Designing a nanobody against UPF0102 protein CME36_08435

The target is CME36_08435, a UPF0102 family protein from Hahellaceae; the sequence used here may be one domain of it. Its site combines isoleucines on beta strands with a neighbouring helix and loop that carry lysine, leucine and arginine.

Target sequence: MAHNAEIGTSYERMAADHLRRSGLQIIEHNFRSRSGEIDLICIDQTTIVFVEVKMRSSDSFGGPAAAVTGAKQAKIKRCASFYLTMKNLHRCNCRFDVVAILDAGENPRIEWIQNAF

Starting nanobody sequence: QVQLVESGGGLVQPGGSLRLSCAASRSLLTVLLVGWYRQAPGKERESVASHSFGRPPKYADSVKGRFTISRDNAKNTVYLQMNSLKPEDTAVYYCTTQYFSEDSKSWGQGTQVTVSS

The two are predicted to dock like this:
């Protein structure tokens, strides 16, 4: 449990750093609700960006291994809807991104998929 | 917790101008809301100006056209430009912020504005 959380935190930190270097501001880490959870919430100018971080075991970016299942998408969307309501942001533009990380040893490869679902 | 320090208050004649400043100890890039409130003796604190993420600034009817909220993100400073000041504007002015990560507003200690001949 603790070891898996630390591994997940490491990949989320790598994703957050990548997004920051790309100009996004991170406003939430590991947001949870009864409906689901969201790994990172960011802002890109006036757009709220909900990010799912995935670790990949294959060298093929953009393939099926990077996809988020329909069930997981539904949970993320419900959790995002709760977040927007709680912050009174229902009129703001939002999008759902995926950051896929291939753990290839010392130099992990990162693919950022905007508007992934 | 964010620290907010207001400055720029003072004694001014009717028709005069003042610019209030509010230095924030955290970056304003991740702020959900910035605002100015005021409290006159014996009265409840009232909103004067506010600026929420992704929306235009809002003003109390009593100050519309005379007051302007703005910010300088590089200096982490929020401003209130007050023109055409009236004796009714006499109050302690408070800066407030709410960050995306917070459930409630943070407040400064206030700065006195006195409009009198």
């Amino acid at each position: 449990m603790a070891h898996n959380a630390e591994i997940g935190t490491s990949y989320e930190r790598m994703a957050a750093d990548h997004l920051r270097r790309s100009g996004l501001q991170i406003i939430e880490h590991n947001f949870r609700s009864r409906s689901g959870e969201i790994d990172l919430i960011c802002i890109d100018q006036t757009t709220i960006v909900f990010v799912e971080v995935k670790m990949r075991s294959s060298d093929s970016f953009g393939g099926p291994a990077a996809a988020v299942t329909g069930a997981k998408q539904a949970k993320i969307k419900r959790c995002a809807s709760f977040y927007l309501t709680m912050k009174n942001l229902h009129r703001c533009n939002c999008r759902f991104d995926v950051v896929a990380i291939l753990d290839a040893g010392e130099n992990p490869r990162i693919e950022w998929i905007q508007n992934a679902f | 917790q964010v620290q907010l320090v207001e400055s720029g208050g003072g004694l001014v004649q009717p028709g005069g101008s003042l610019r209030l400043s509010c230095a924030a100890s955290r970056s304003l890039l991740t702020v959900l809301l910035v605002g100015w409130y005021r409290q006159a003796p014996g009265k409840e604190r009232e909103s004067v100006a506010s600026h929420s993420f992704g929306r235009p600034p809002k003003y109390a009817d009593s100050v519309k056209g005379r007051f302007t909220i703005s910010r300088d993100n590089a200096k982490n400073t929020v401003y209130l430009q007050m023109n055409s000041l009236k004796p009714e504007d006499t109050a302690v002015y408070y800066c407030t912020t709410q960050y995306f990560s917070e459930d409630s507003k943070s407040w400064g200690q206030g700065t006195q504005v006195t409009v009198s001949s």

All structures and binding effects described here are computed, and none has been measured. Residues are numbered sequentially along each chain, not by an antibody scheme. Each variant is made from and compared with the baseline, the best design so far.

The first swap is T30E, in the binding loop CDR1, where Thr30 rests against the target's Gln25 and Ile27. The predicted effect is strongly negative, and Thr30 stays. No reliable bound arrangement emerges, perhaps because a carboxylate is costly to bury beside an isoleucine.

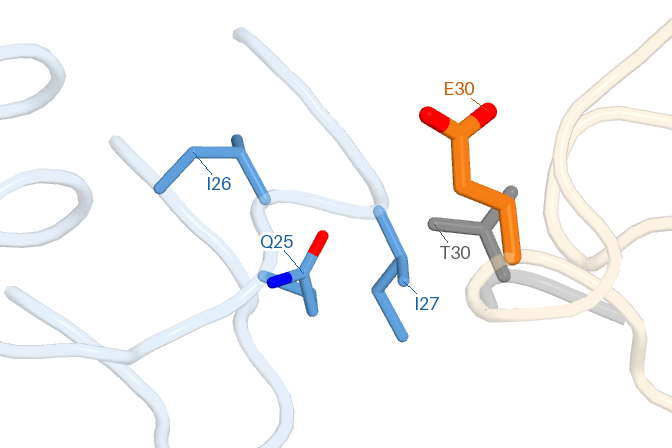
T30E is overlaid on the earlier pose near target Gln25 and Ile27, with the old side chain gray, the new one orange and target residues blue. The close-ups each come from a single predicted structure, whose polar contacts are dashed; the description keeps to bonds found in a majority of the models.

In V34M/R55E, Val34 of CDR1 has no steady target contact, while Arg55 of CDR2 lies near the target's like-charged Arg91. The predicted effect is positive, and both swaps enter the baseline. Glu55 now lies against Arg91, the binder's Leu32 gains contact with target Lys87, and Met34 has no steady partner. Relief of charge repulsion is the likely reason, although the swaps are not tested separately.

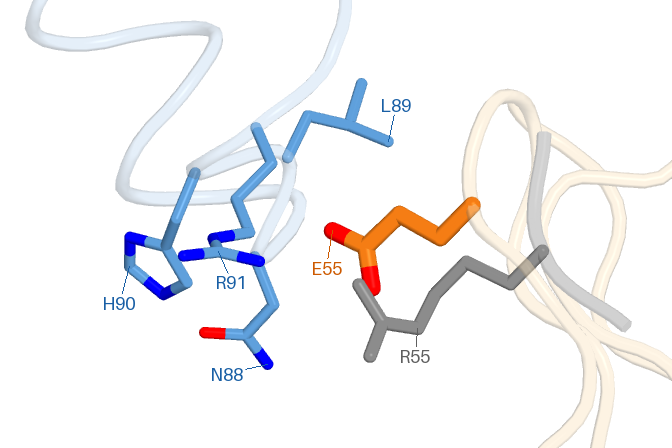
R55E is shown with target Leu89, His90 and Arg91.

F100L alters CDR3, where Phe100 touches the target's Ile27, Ile43, Ile48 and Leu89 and makes a backbone hydrogen bond to Lys87. The variant is dropped for a large negative predicted effect. It cannot be placed with confidence, suggesting that leucine, though hydrophobic, is too small to span this patch.

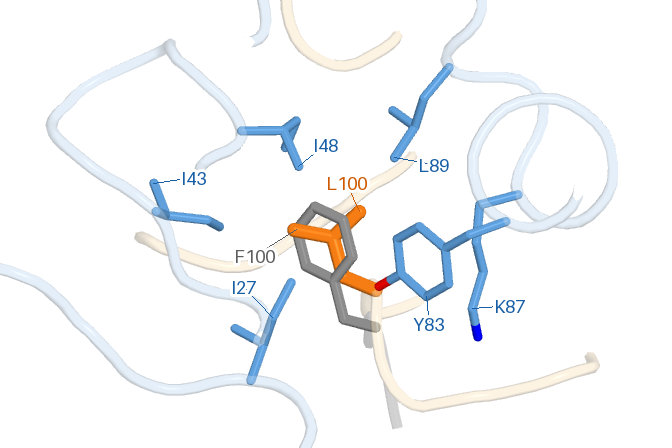
F100L is shown among target Ile27, Ile43, Ile48 and Leu89.

F53W enlarges a CDR2 ring that sits against target Ile43, Thr46, Ile48 and Cys92. Here the predicted effect is negative, so Phe53 remains. Tryptophan keeps the other contacts but loses Cys92, and its bulkier ring may fit less well.

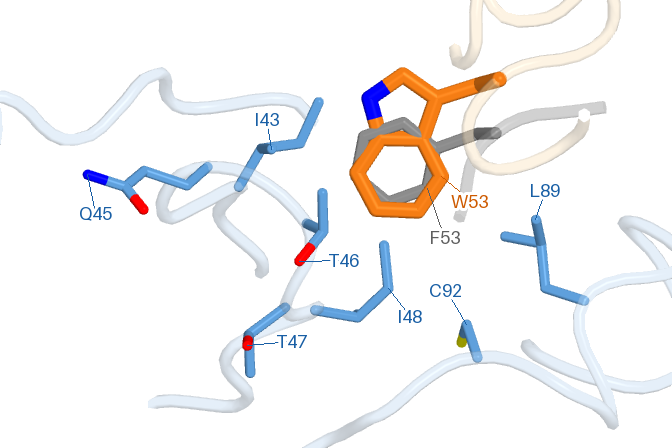
F53W appears beside target Ile43, Thr46, Ile48 and Cys92.

G54R/E55Y changes adjacent CDR2 residues: Gly54 grazes target Thr46, Arg91 and Cys92, and Glu55 leans on Arg91. The pair has a strongly negative predicted effect and is discarded. No dependable complex is found. Placing a positive charge near Arg91 while removing a negative one could be responsible, as could crowding.

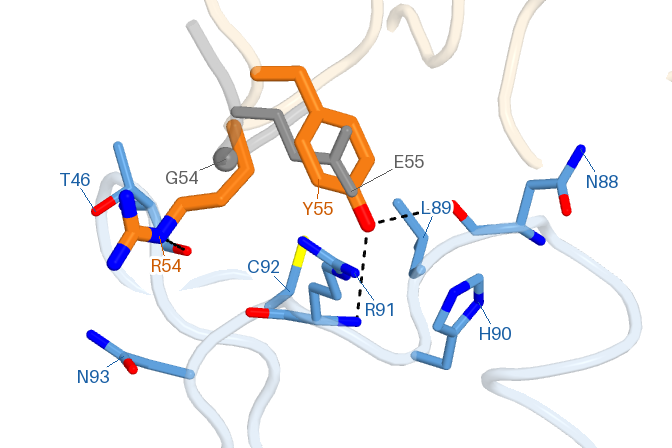
G54R/E55Y is drawn with target Thr46, Arg91 and Cys92.

F53I/E55Q replaces the ring lying on target Ile43, Thr46, Ile48 and Cys92 and neutralizes the glutamate beside Arg91. The predicted effect is strongly negative, leaving the baseline unchanged. The binding geometry becomes uncertain; lost aromatic packing and lost charge attraction may both contribute.

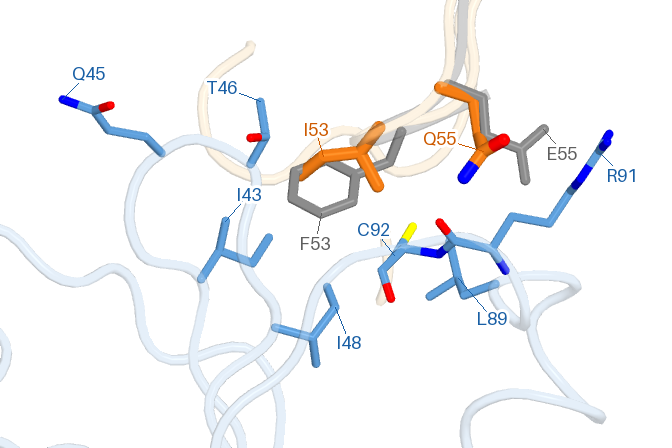
F53I/E55Q is shown near target Ile43, Ile48 and Arg91.

L32G removes a CDR1 side chain that contacts target Lys87 and Leu89. A large negative effect is predicted, and Leu32 is retained. The variant has no convincing placement, probably because glycine gives up nonpolar packing and loosens the loop.

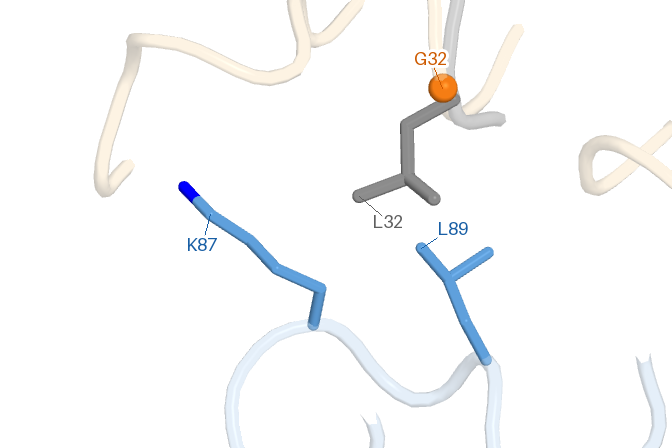
L32G appears with target Lys87 and Leu89.

F100M puts a flexible chain in place of the ring covering target Ile27, Ile43, Ile48 and Leu89. Its predicted effect is strongly negative, and it is set aside. As with leucine, no reliable complex results, which suggests that a broad, flat surface matters beyond hydrophobicity alone.

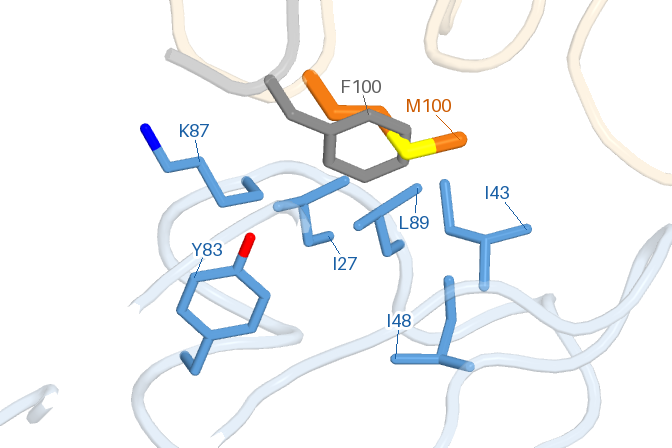
F100M is drawn among target Ile27, Ile43, Ile48 and Leu89.

T30R/E55R substitutes arginine for Thr30, which touches target Ile27, and for Glu55, which touches target Arg91. The predicted effect is again strongly negative, and neither swap is kept. The nanobody's position is unresolved. Repulsion from Arg91 presumably returns, but the starting design had a defined interface with Arg55, so Arg30 probably adds a penalty.

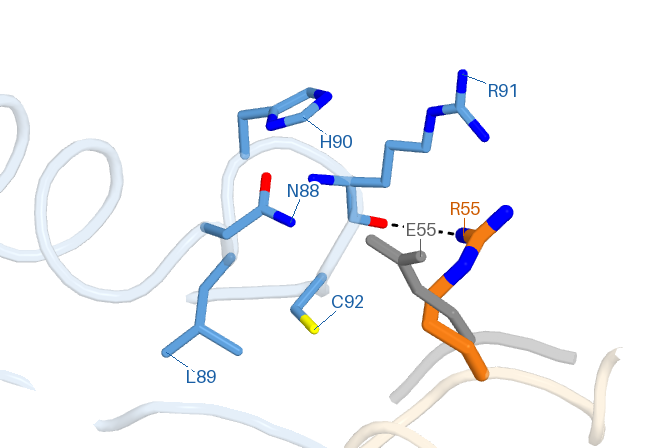
E55R is shown beside target Leu89, His90 and Arg91.

S101T adds a methyl group to a CDR3 serine with no steady target contact. This swap has a positive predicted effect and joins the baseline. Thr101 brushes target Ile27, while the binder's Pro56 gains contact with Arg91 and its Phe53 loses Cys92. So light a touch hardly explains the gain, and a small shift in how the loops sit may contribute.

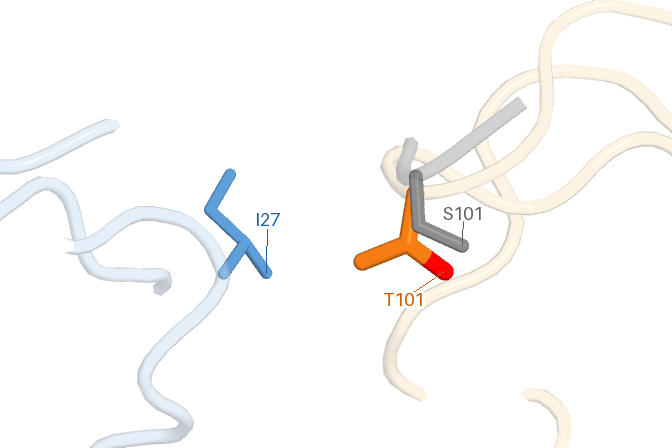
S101T appears next to target Ile27.

G54F/P56I changes two CDR2 residues, with Gly54 skimming target Thr46, Arg91 and Cys92 and Pro56 resting on Arg91. The variant is rejected, its predicted effect being strongly negative. It yields no trustworthy bound structure. Glycine and proline often shape turns, so replacing them may distort the loop.

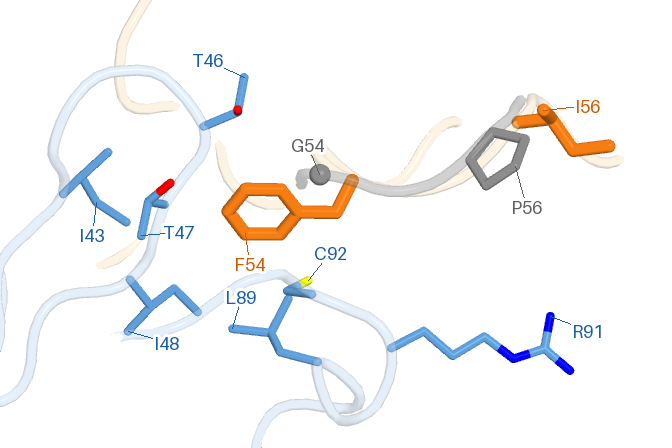
G54F/P56I is shown with target Thr46, Arg91 and Cys92.

E55M replaces a glutamate that, in the current baseline, contacts target Leu89 and Arg91 and hydrogen bonds to the backbone of His90 and Arg91. The predicted effect is negative, and Glu55 stays. Met55 still touches Arg91 but makes no hydrogen bonds; the binder's Pro56 loses Arg91, and its Phe53 gains Leu89. The carboxylate seems to supply something that packing alone cannot.

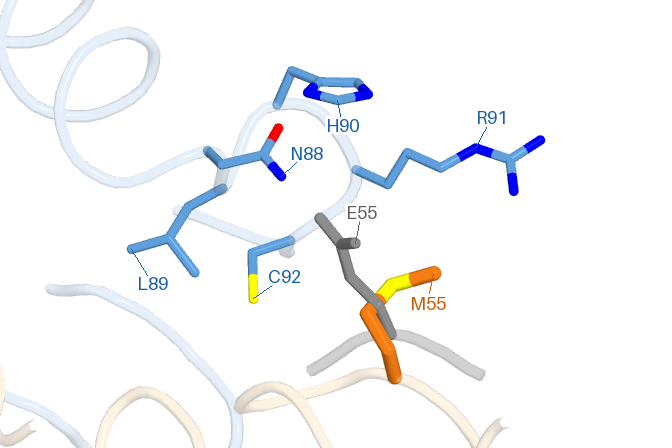
E55M is drawn against target Leu89, His90 and Arg91.

F100W enlarges the ring that lies on target Ile27, Ile43, Ile48 and Leu89. A negative predicted effect leaves Phe100 in place. Tryptophan keeps those contacts and the backbone hydrogen bond and adds packing against target Tyr83 and Lys87, but the binder's Thr30 loses Ile27. The larger ring may gain its contacts by displacing CDR1.

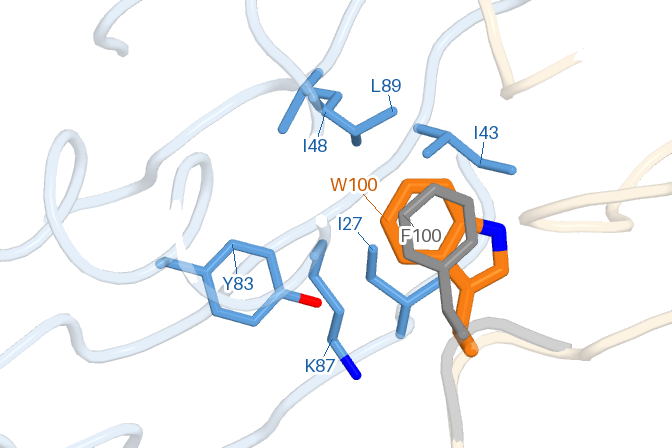
F100W appears with target Ile27, Tyr83, Lys87 and Leu89.

F53G deletes the side chain resting on target Ile43, Thr46 and Ile48. The effect is predicted to be strongly negative, so the baseline stands. No credible complex remains, consistent with this ring serving as an anchor.

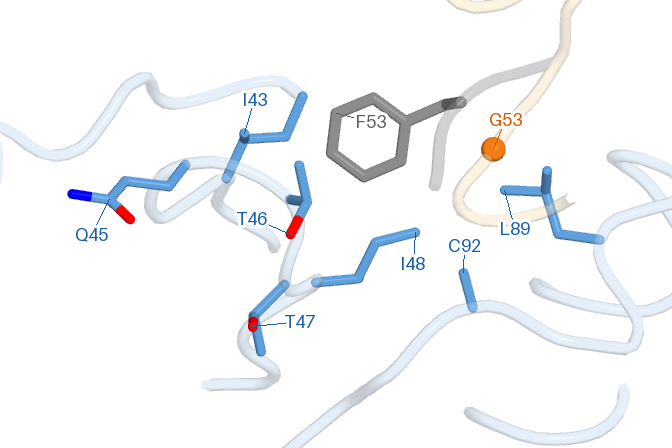
F53G is overlaid on the earlier pose near target Ile43, Thr46 and Ile48.

In S52I/F53S, Ser52 of CDR2 only grazes target Leu89, while Phe53 covers Ile43, Thr46 and Ile48. Together the swaps have a large negative predicted effect and are dropped. The bound geometry is uncertain, and a hydrophobic neighbour apparently cannot make up for the missing ring.

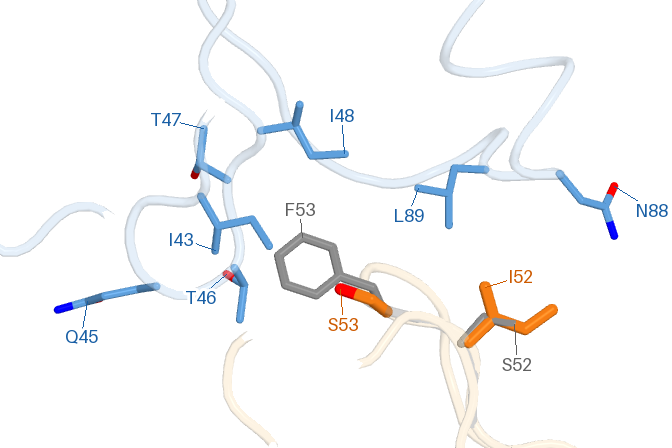
S52I/F53S is overlaid on the earlier pose near target Ile43, Ile48 and Leu89.

K58E reverses the charge of a CDR2 lysine that has no steady target contact. The predicted effect is positive, and the swap is carried forward. Glu58 just reaches target Arg91. Because charges interact at a distance, attraction is a likelier explanation than packing.

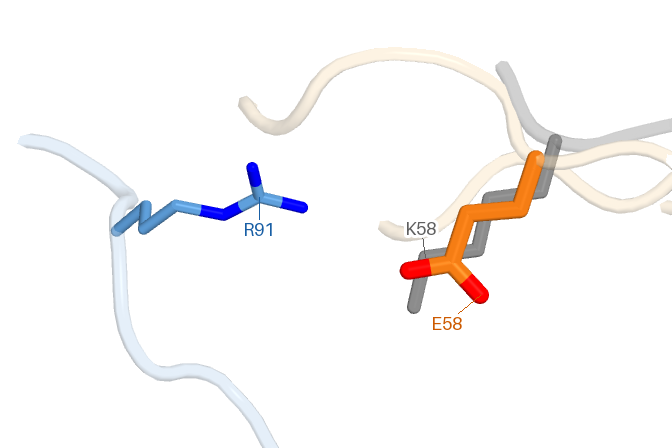
K58E is shown with target Arg91.

L29Y/F53I changes Leu29 of CDR1, which lightly touches target Ile43, and the ring on Ile43, Thr46 and Ile48. With a strongly negative predicted effect, the pair is not adopted. No reliable placement is found. Loss of the ring is a plausible cause, although F53I is never tested alone.

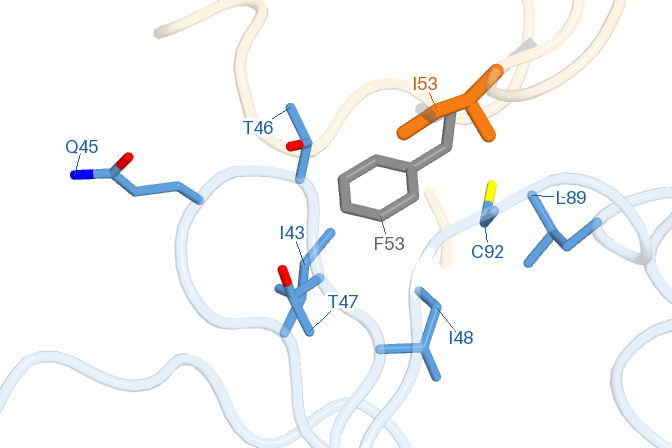
F53I is drawn beside target Ile43, Thr46 and Ile48.

The best design overall is V34M/R55E/K58E/S101T. Relative to the start, the predicted effect is strongly positive, and the interface is modelled with moderate confidence.

Final nanobody sequence: QVQLVESGGGLVQPGGSLRLSCAASRSLLTVLLMGWYRQAPGKERESVASHSFGEPPEYADSVKGRFTISRDNAKNTVYLQMNSLKPEDTAVYYCTTQYFTEDSKSWGQGTQVTVSS

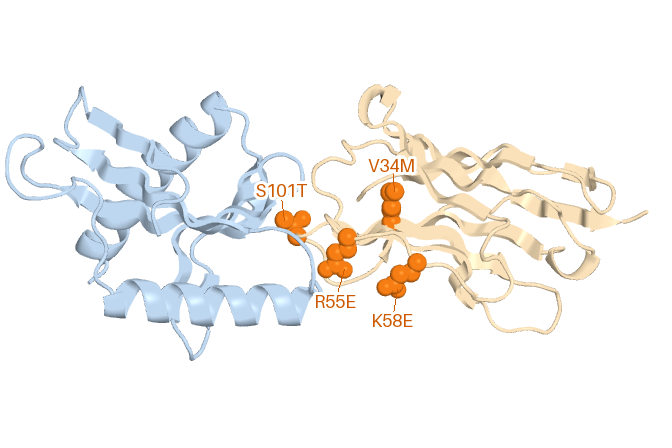
The final complex shows the target in pale blue and the binder in pale orange, with side chains that differ from the start as orange spheres.

Against this target, the predictions favor phenylalanine at binder positions 53 and 100, covering the hydrophobic patch around target Ile43 and Ile48, with the backbone of Phe100 bonded to target Lys87. In CDR1 they favor a small, uncharged Thr30 by target Ile27 and a nonpolar Leu32 against target Lys87 and Leu89. Near target Arg91 they favor negative charge, from Glu55 with its hydrogen bonds to the target backbone and from Glu58 at the edge.

The changes to avoid, by these predictions, are smaller or larger side chains at binder positions 53 and 100, charge at 30, loss of the side chain at 32, and positive charge facing target Arg91. The binder's Gly54 and Pro56 also seem best kept, although that evidence comes only from combined swaps.